# Nanobody variants against a gamma-glutamylcyclotransferase AIG2-like domain

A threonine, flanked by a glycine and a leucine, marks the site that this nanobody covers on its target, a gamma-glutamylcyclotransferase AIG2-like domain-containing protein from Pseudomonadota. All structures and outcomes here are computed, and none is measured in a laboratory.

Target sequence: MSDKTEYLFSYGTLQDKVVQLANFGRELSGSADAMLGYEQSWVEITDPEVLATSGKTHHPILRPGSDSSVPIPGMVFQITPEELAAADSYEVSDYKRVSVVLQSGIEAWVYVSV

Starting nanobody: EVQLVESGGGLVQPGGSLRLSCAASGFTFRKYLDHWVRQAPGKGLEWIGRIDSDGSTNYAPSLKSLVTISRDNSKNTLYLQMNSLRAEDTATYYCVRSYRVGLDIFFLHWGQGTTVTVSS

Backbone model:
Amino acid sequence: MSDKTEYLFSYGTLQDKVVQLANFGRELSGSADAMLGYEQSWVEITDPEVLATSGKTHHPILRPGSDSSVPIPGMVFQITPEELAAADSYEVSDYKRVSVVLQSGIEAWVYVSV
Amino acid sequence: EVQLVESGGGLVQPGGSLRLSCAASGFTFRKYLDHWVRQAPGKGLEWIGRIDSDGSTNYAPSLKSLVTISRDNSKNTLYLQMNSLRAEDTATYYCVRSYRVGLDIFFLHWGQGTTVTVSS
Repeated sequence: MSDKTEYLFSYGTLQDKVVQLANFGRELSGSADAMLGYEQSWVEITDPEVLATSGKTHHPILRPGSDSSVPIPGMVFQITPEELAAADSYEVSDYKRVSVVLQSGIEAWVYVSV
Repeated sequence: EVQLVESGGGLVQPGGSLRLSCAASGFTFRKYLDHWVRQAPGKGLEWIGRIDSDGSTNYAPSLKSLVTISRDNSKNTLYLQMNSLRAEDTATYYCVRSYRVGLDIFFLHWGQGTTVTVSS
């Protein structure tokens, strides 16, 4: 069985250390990177309370681009297989996990639009 | 209007216990994750733990034997129980409401904070 480290790319708030602690109980090891071949889209926030308290009407989501040349900046983190399973358990129906090759050449997991 | 109001802080002896409360108004608990964080004088923010919408909890490893987070949905109130308090637990304690989209956590609303001083 593989004991390998999993790589997870984040283009959202997981880049903040407090969010890392809140999800995984630890700060993650990571480096700046970018996704290619995707474009940023938006998911409408429909919960009236979130709209009223945050001022946000949308949150970012990635979908496959057809001709986008603009890299999507983010961070790639080293996580364990157990942490990856936990990440899957947190995901909502709008997202799926895919494997991509980042601008650096690292193969990483990322949650993108279904 | 959404409000979070912490209470229960004060002066406490080392080795003592304290329960902090966070009264929430203007929304329902079932859609959000609630956190306790603290900030000691001159230091950065330290995440203590969270309680999820289903009632499950997760804590910072260094604190998990000393703290318990609970929620009373009928009172719309979040609690932080702290035991075996030490001088290094002196801090301002905040409750924070967040919205989760997968691994992205959006900290939507912070309480004003309640101060705990651990001193003899």

Numbering is sequential along each chain, which makes that threonine Thr13. The binder's CDR3 loop lies across it and reaches target Asn23, Phe24 and Tyr90, while CDR1 faces the target's acidic Asp47 and Glu49. Every mutation is in the binder. Each design is made from, and compared with, the current lead, initially the starting nanobody.

## CDR3 and the edge of CDR1

Mutating arginine 100 to lysine lowers predicted affinity. Lysine keeps the hydrogen bond to target Asn23 and the packing against Tyr90, but binder Leu103 loses its packing on both, and binder Arg50 loses its bond to Tyr90. Arginine's broad, flat end may help organize these neighbours.

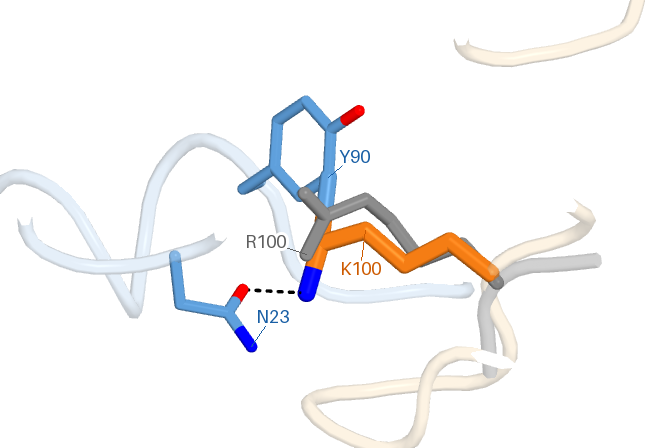
Arginine 100 (gray) to lysine (orange), with target Asn23 and Tyr90 in blue. Only one of the repeated predictions is pictured each time, with dashes for its possible hydrogen bonds; the description keeps to bonds found in a majority of the models.

A design pairing glycine 102 to histidine with isoleucine 105 to leucine is predicted to bind worse. The binder shifts: His102 meets target Tyr95 and Tyr111, whereas glycine only grazes Tyr90 and Glu91, and residue 105 leaves target Thr13, Val19 and Ala22 for His59 and Tyr95. Replacing the small, flexible glycine may reshape the loop, although that mutation is not tested alone.

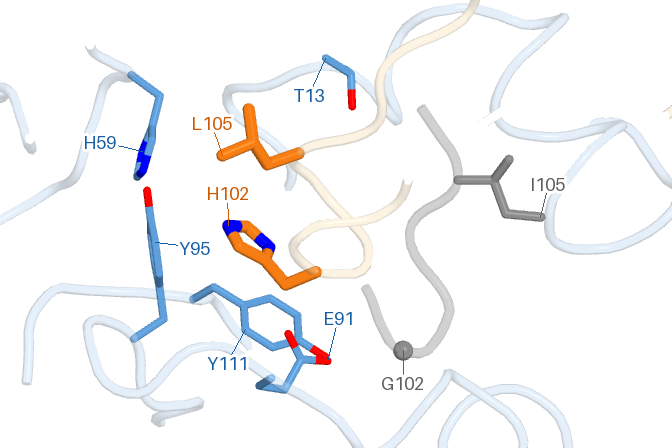
Glycine 102 to histidine and isoleucine 105 to leucine near target Thr13, His59 and Tyr95, with the old binder overlaid on the new pose.

Threonine 28 to tyrosine leaves predicted affinity about the same, and the current lead stays. Neither side chain makes lasting contact with the target.

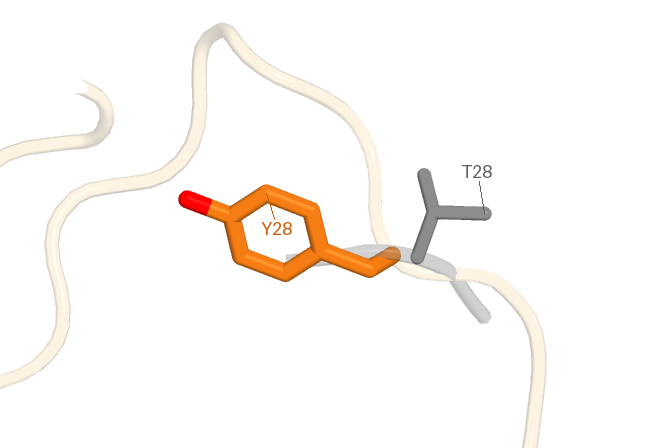
Threonine 28 to tyrosine, with the old binder overlaid on the new pose and no target residue close enough to draw.

With aspartate 104 to threonine, the modelled interface deteriorates. Aspartate rests against target Gly12 and hydrogen-bonds to the Thr13 backbone, whereas threonine only brushes Thr13. A carboxylate is a good partner for backbone amide groups, and a shorter, neutral side chain probably cannot replace it.

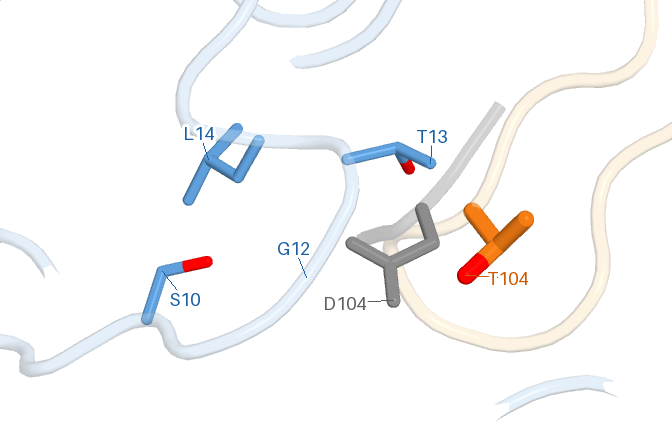
Aspartate 104 to threonine, beside target Gly12, Thr13 and Leu14.

Predicted affinity is lower for phenylalanine 27 to tyrosine combined with aspartate 104 to leucine. In the current lead, Phe27 lies against target Glu49 and Asp104 bonds to target Thr13, but this design cannot be placed reliably. Leucine's inability to form a side-chain hydrogen bond is one plausible cause.

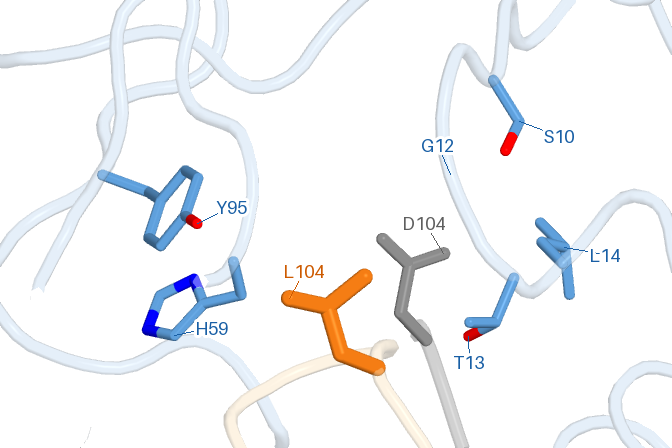
Aspartate 104 to leucine, with target Gly12, Thr13, His59 and Tyr95.

Phenylalanine 106 to tyrosine is predicted to bind better and becomes the current lead. Both rings sit against target Thr13 and Lys56. The added hydroxyl may suit these polar surroundings, but no new contact accounts for the gain.

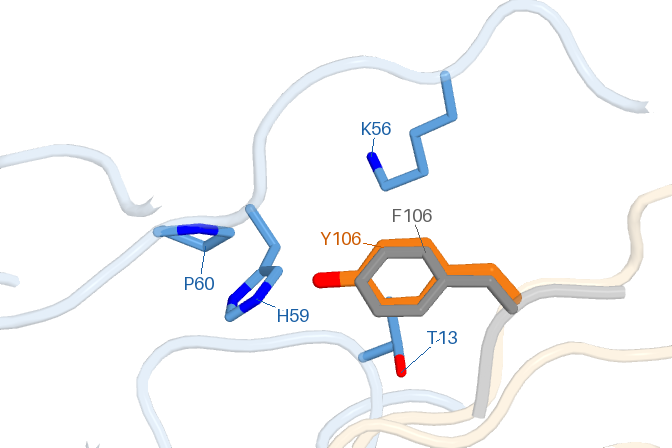
Phenylalanine 106 to tyrosine, among target Thr13, Lys56, His59 and Pro60.

## The Phe24 pocket and the Ala22 surface of the target

Leucine 103 to alanine gives lower predicted affinity. Leucine fills a largely hydrophobic pocket formed by target Leu14, Asn23, Phe24, Ala87 and Tyr90. Alanine retains only the backbone hydrogen bond to Asn23, and new packing by binder Ile105 and Tyr106 apparently does not compensate.

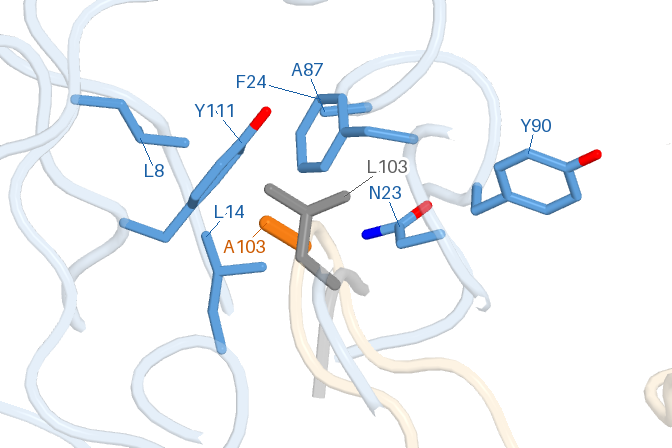
Leucine 103 to alanine, among target Leu14, Asn23, Phe24, Ala87 and Tyr90.

On mutating arginine 50 to alanine, the modelled interface improves, and the mutation is carried forward. Arginine touches target Ala22 and bonds to its backbone, while alanine has no persistent contact. Binder Asn58 now bonds to that backbone instead, Tyr32 bonds to target Asp47, and Tyr106 reaches target His59. Removing a bulky, charged residue may let its neighbours settle more favorably.

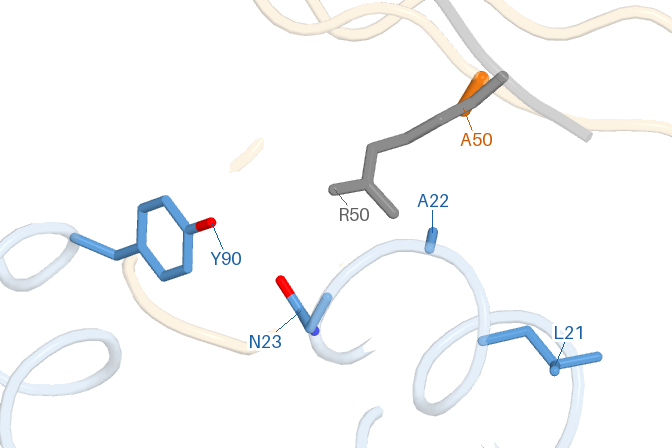
Arginine 50 to alanine, near target Leu21, Ala22, Asn23 and Tyr90.

Alanine 50 to valine together with leucine 103 to aspartate is predicted to bind far worse. No dependable binding geometry emerges, so new contacts cannot be assigned. Ala50 has no steady contact to lose, which makes a charge in place of the pocket-filling leucine the likelier cause.

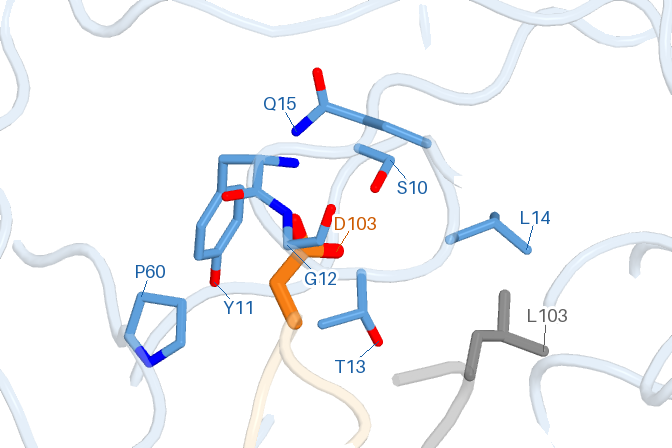
Leucine 103 to aspartate, overlaid on the earlier pose, near target Ser10, Thr13 and Leu14.

Predicted affinity falls with leucine 33 to tryptophan. Leucine just reaches target Ala22, tryptophan finds no stable partner, and binder His109 loses contact with target Thr53. The large ring seems to add bulk without useful packing.

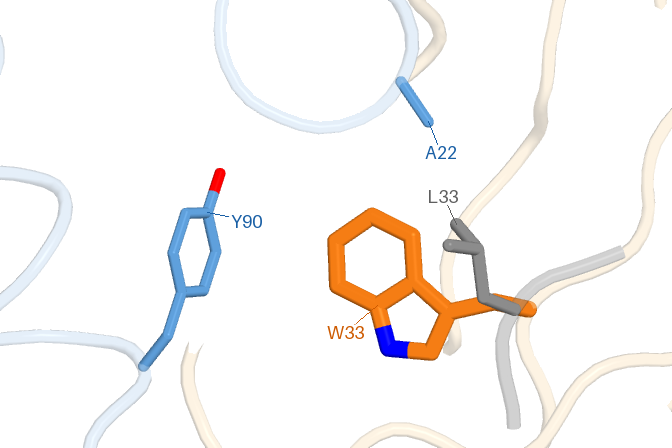
Leucine 33 to tryptophan, with target Ala22 and Tyr90.

## Around target Thr13 and the acidic rim

Aspartate 104 to threonine, now in the lead carrying Ala50 and Tyr106, makes predicted affinity far lower. Here aspartate bonds to the backbones of target Thr13 and Leu14, while threonine merely rests on Thr13. Binder Tyr99, Leu103 and Tyr106 also lose contacts, suggesting that the carboxylate holds the surrounding loop in position.

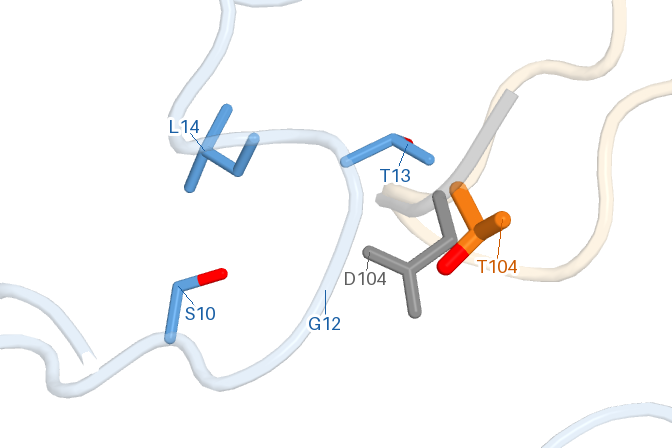
Aspartate 104 to threonine, alongside target Ser10, Gly12, Thr13 and Leu14.

When tyrosine 32 to arginine accompanies tyrosine 106 to arginine, the modelled interface deteriorates. Arg32 replaces hydrogen bonds to target Asp47 and Glu49 with salt bridges. Arg106 stays on target Thr13 but gives up His59 and brings its positive charge close to Lys56. That repulsion may outweigh any benefit from the bridges, though the effects are not separated.

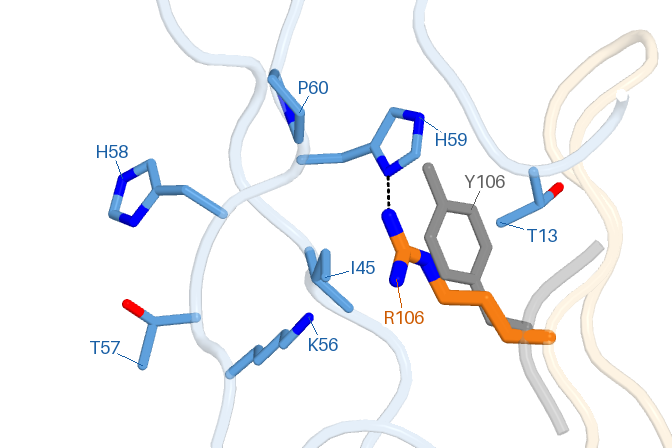
Tyrosine 106 to arginine, near target Thr13, Lys56 and His59.

The design with leucine 103 to aspartate and histidine 109 to serine is predicted to bind much worse. Asp103 loses leucine's pocket contacts and the backbone bond to target Asn23, touching Tyr111 instead. Ser109 loses histidine's contact with target Thr53. Both may contribute, but the result fits a pocket that disfavors charge.

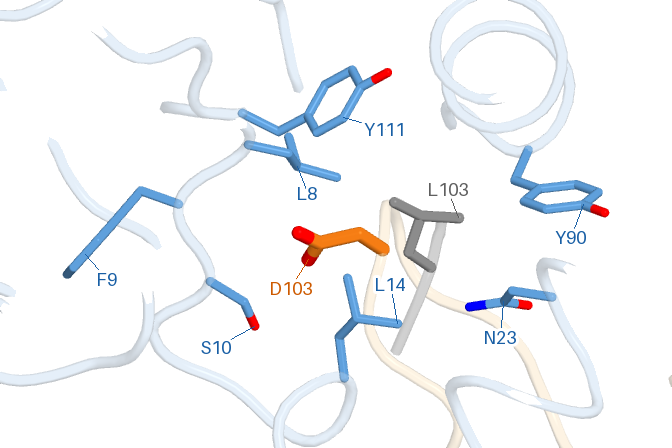
Leucine 103 to aspartate, with target Leu14, Asn23, Tyr90 and Tyr111.

Isoleucine 105 to serine sharply lowers predicted affinity. Both residues bond through their backbone to target Thr13 and touch Val19, so the contacts do not explain the drop. Serine presumably buries much less nonpolar surface.

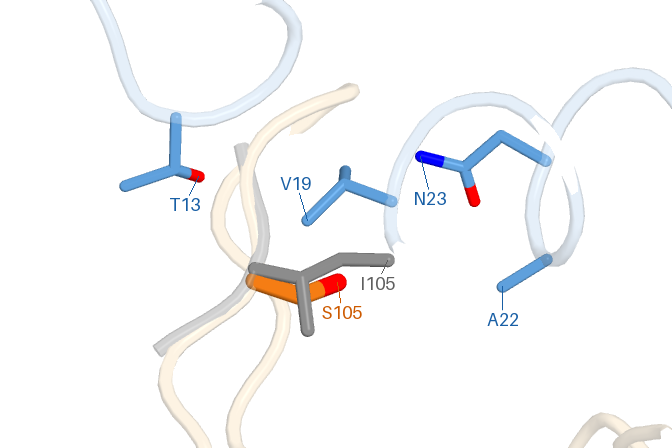
Isoleucine 105 to serine, beside target Thr13, Val19, Ala22 and Asn23.

## The target surface from Val18 to Gly25

With histidine 35 to phenylalanine and tyrosine 59 to valine, the modelled interface deteriorates greatly. Phe35 packs against target Val18 and Ala22, where histidine only skims Ala22, and Val59 loses a glancing contact with target Gly25. Farther away, binder Tyr32 loses its bond to target Asp47 and binder Tyr99 leaves target Ile45. Either mutation might disturb how the loops are supported.

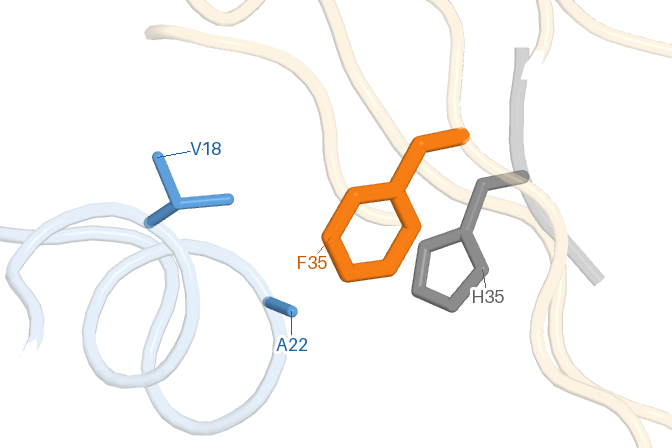
Histidine 35 to phenylalanine, facing target Val18 and Ala22.

With asparagine 58 to isoleucine and isoleucine 105 to leucine, predicted affinity is higher, and both mutations enter the current lead. Ile58 gives up the hydrogen bond to target Ala22 but keeps packing on Ala22 and Gly25 and adds Phe24. Leu105 preserves the contacts with target Thr13 and Val19. The added hydrophobic contact is a plausible source of the gain, although neither mutation is isolated. Leucine's fit here also hints that His102 causes the shift in the earlier Leu105 design.

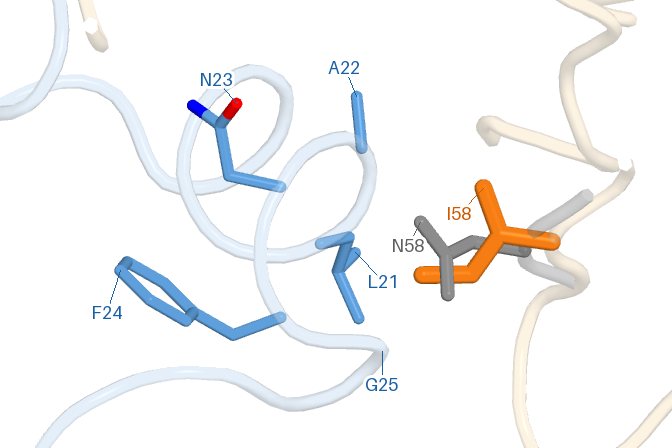
Asparagine 58 to isoleucine, near target Ala22, Phe24 and Gly25.

Leucine 105 to valine is predicted to bind far worse. The backbone bond to target Thr13 and the contact with Val19 persist, while peripheral contacts rearrange, including the loss of binder Tyr106 from target Thr57. Taken with serine, this suggests that the position needs a nonpolar side chain larger than valine.

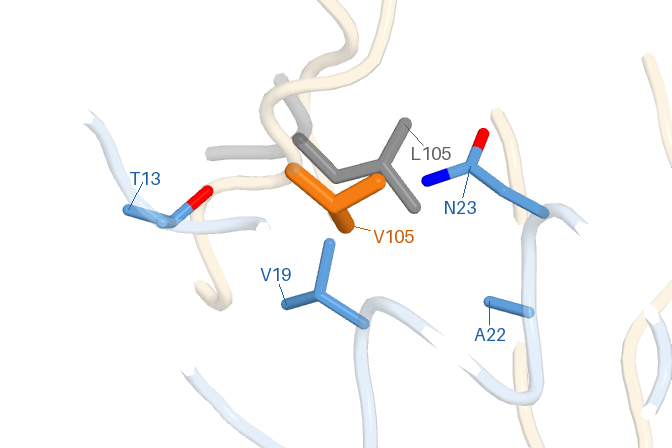
Leucine 105 to valine, beside target Thr13, Val19, Ala22 and Asn23.

## The centre and periphery of the site

Combining aspartate 104 to isoleucine with tyrosine 106 to histidine gives far lower predicted affinity. The binder's placement becomes too uncertain to describe. Isoleucine cannot reproduce aspartate's bonds to the target backbone, and histidine may cover target Thr13, Thr57 and His59 less well than tyrosine does.

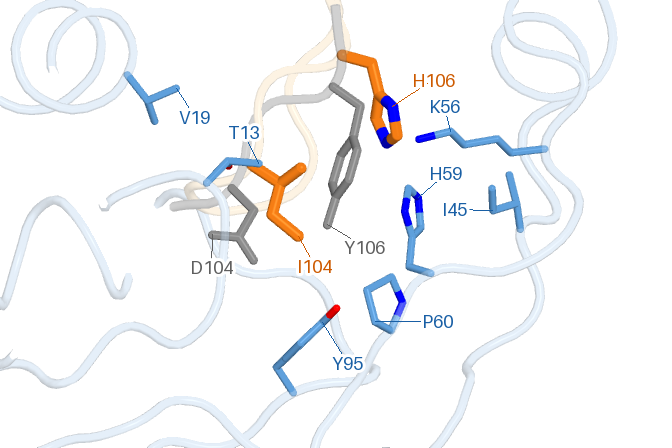
Aspartate 104 to isoleucine and tyrosine 106 to histidine, with target Thr13, Lys56 and His59.

Phenylalanine 29 to serine is predicted to bind about equally well and is not carried forward. Packing against target Pro48 gives way to hydrogen bonds with Asp47, while binder Arg97 loses its salt bridge to target Glu49. Gains and losses appear to cancel.

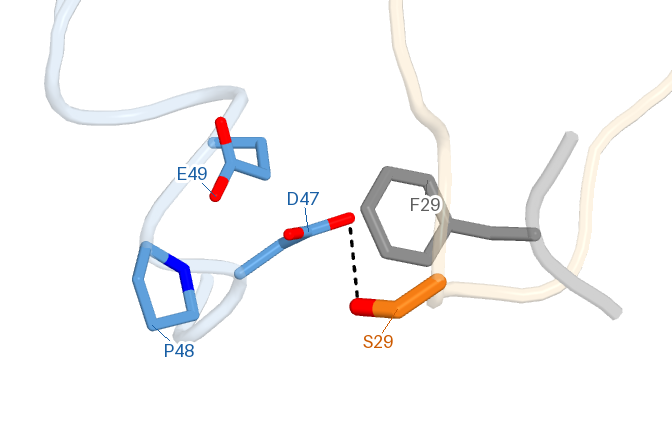
Phenylalanine 29 to serine, next to target Asp47, Pro48 and Glu49.

## The whole interface

The best design overall carries arginine 50 to alanine, asparagine 58 to isoleucine, isoleucine 105 to leucine and phenylalanine 106 to tyrosine. Its interface is modelled with confidence, and its predicted affinity is far higher than that of the starting nanobody.

Final sequence: EVQLVESGGGLVQPGGSLRLSCAASGFTFRKYLDHWVRQAPGKGLEWIGAIDSDGSTIYAPSLKSLVTISRDNSKNTLYLQMNSLRAEDTATYYCVRSYRVGLDLYFLHWGQGTTVTVSS

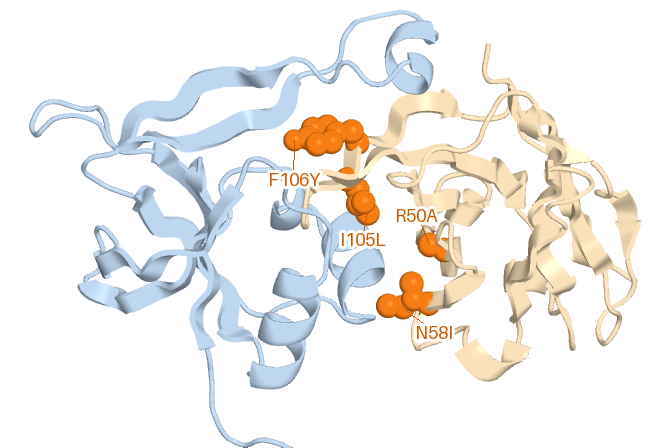
The final complex, with the target in pale blue, the binder in pale orange and side chains that differ from the start as orange spheres.

The predictions favor an interface carried by binder residues 103 to 106. Position 103 suits a leucine that fills the pocket around target Phe24, and position 104 an aspartate that bonds to the backbone of target Thr13 and Leu14. Position 105 suits leucine or isoleucine against target Val19, and position 106 a tyrosine over target Thr13 and His59. Around this core, the favored binder has arginine rather than lysine at 100, alanine rather than arginine at 50 and, at least alongside Leu105, a hydrophobic isoleucine at 58. Binder positions 28 and 29 tolerate the mutations tried.

The predictions argue against shrinking residue 103 or 105, removing the carboxylate at 104, or placing tryptophan at 33. Paired mutations also suggest, less directly, avoiding a negative charge at 103, bulk in place of Gly102, a positive charge beside target Lys56, and the combination of phenylalanine at 35 with valine at 59.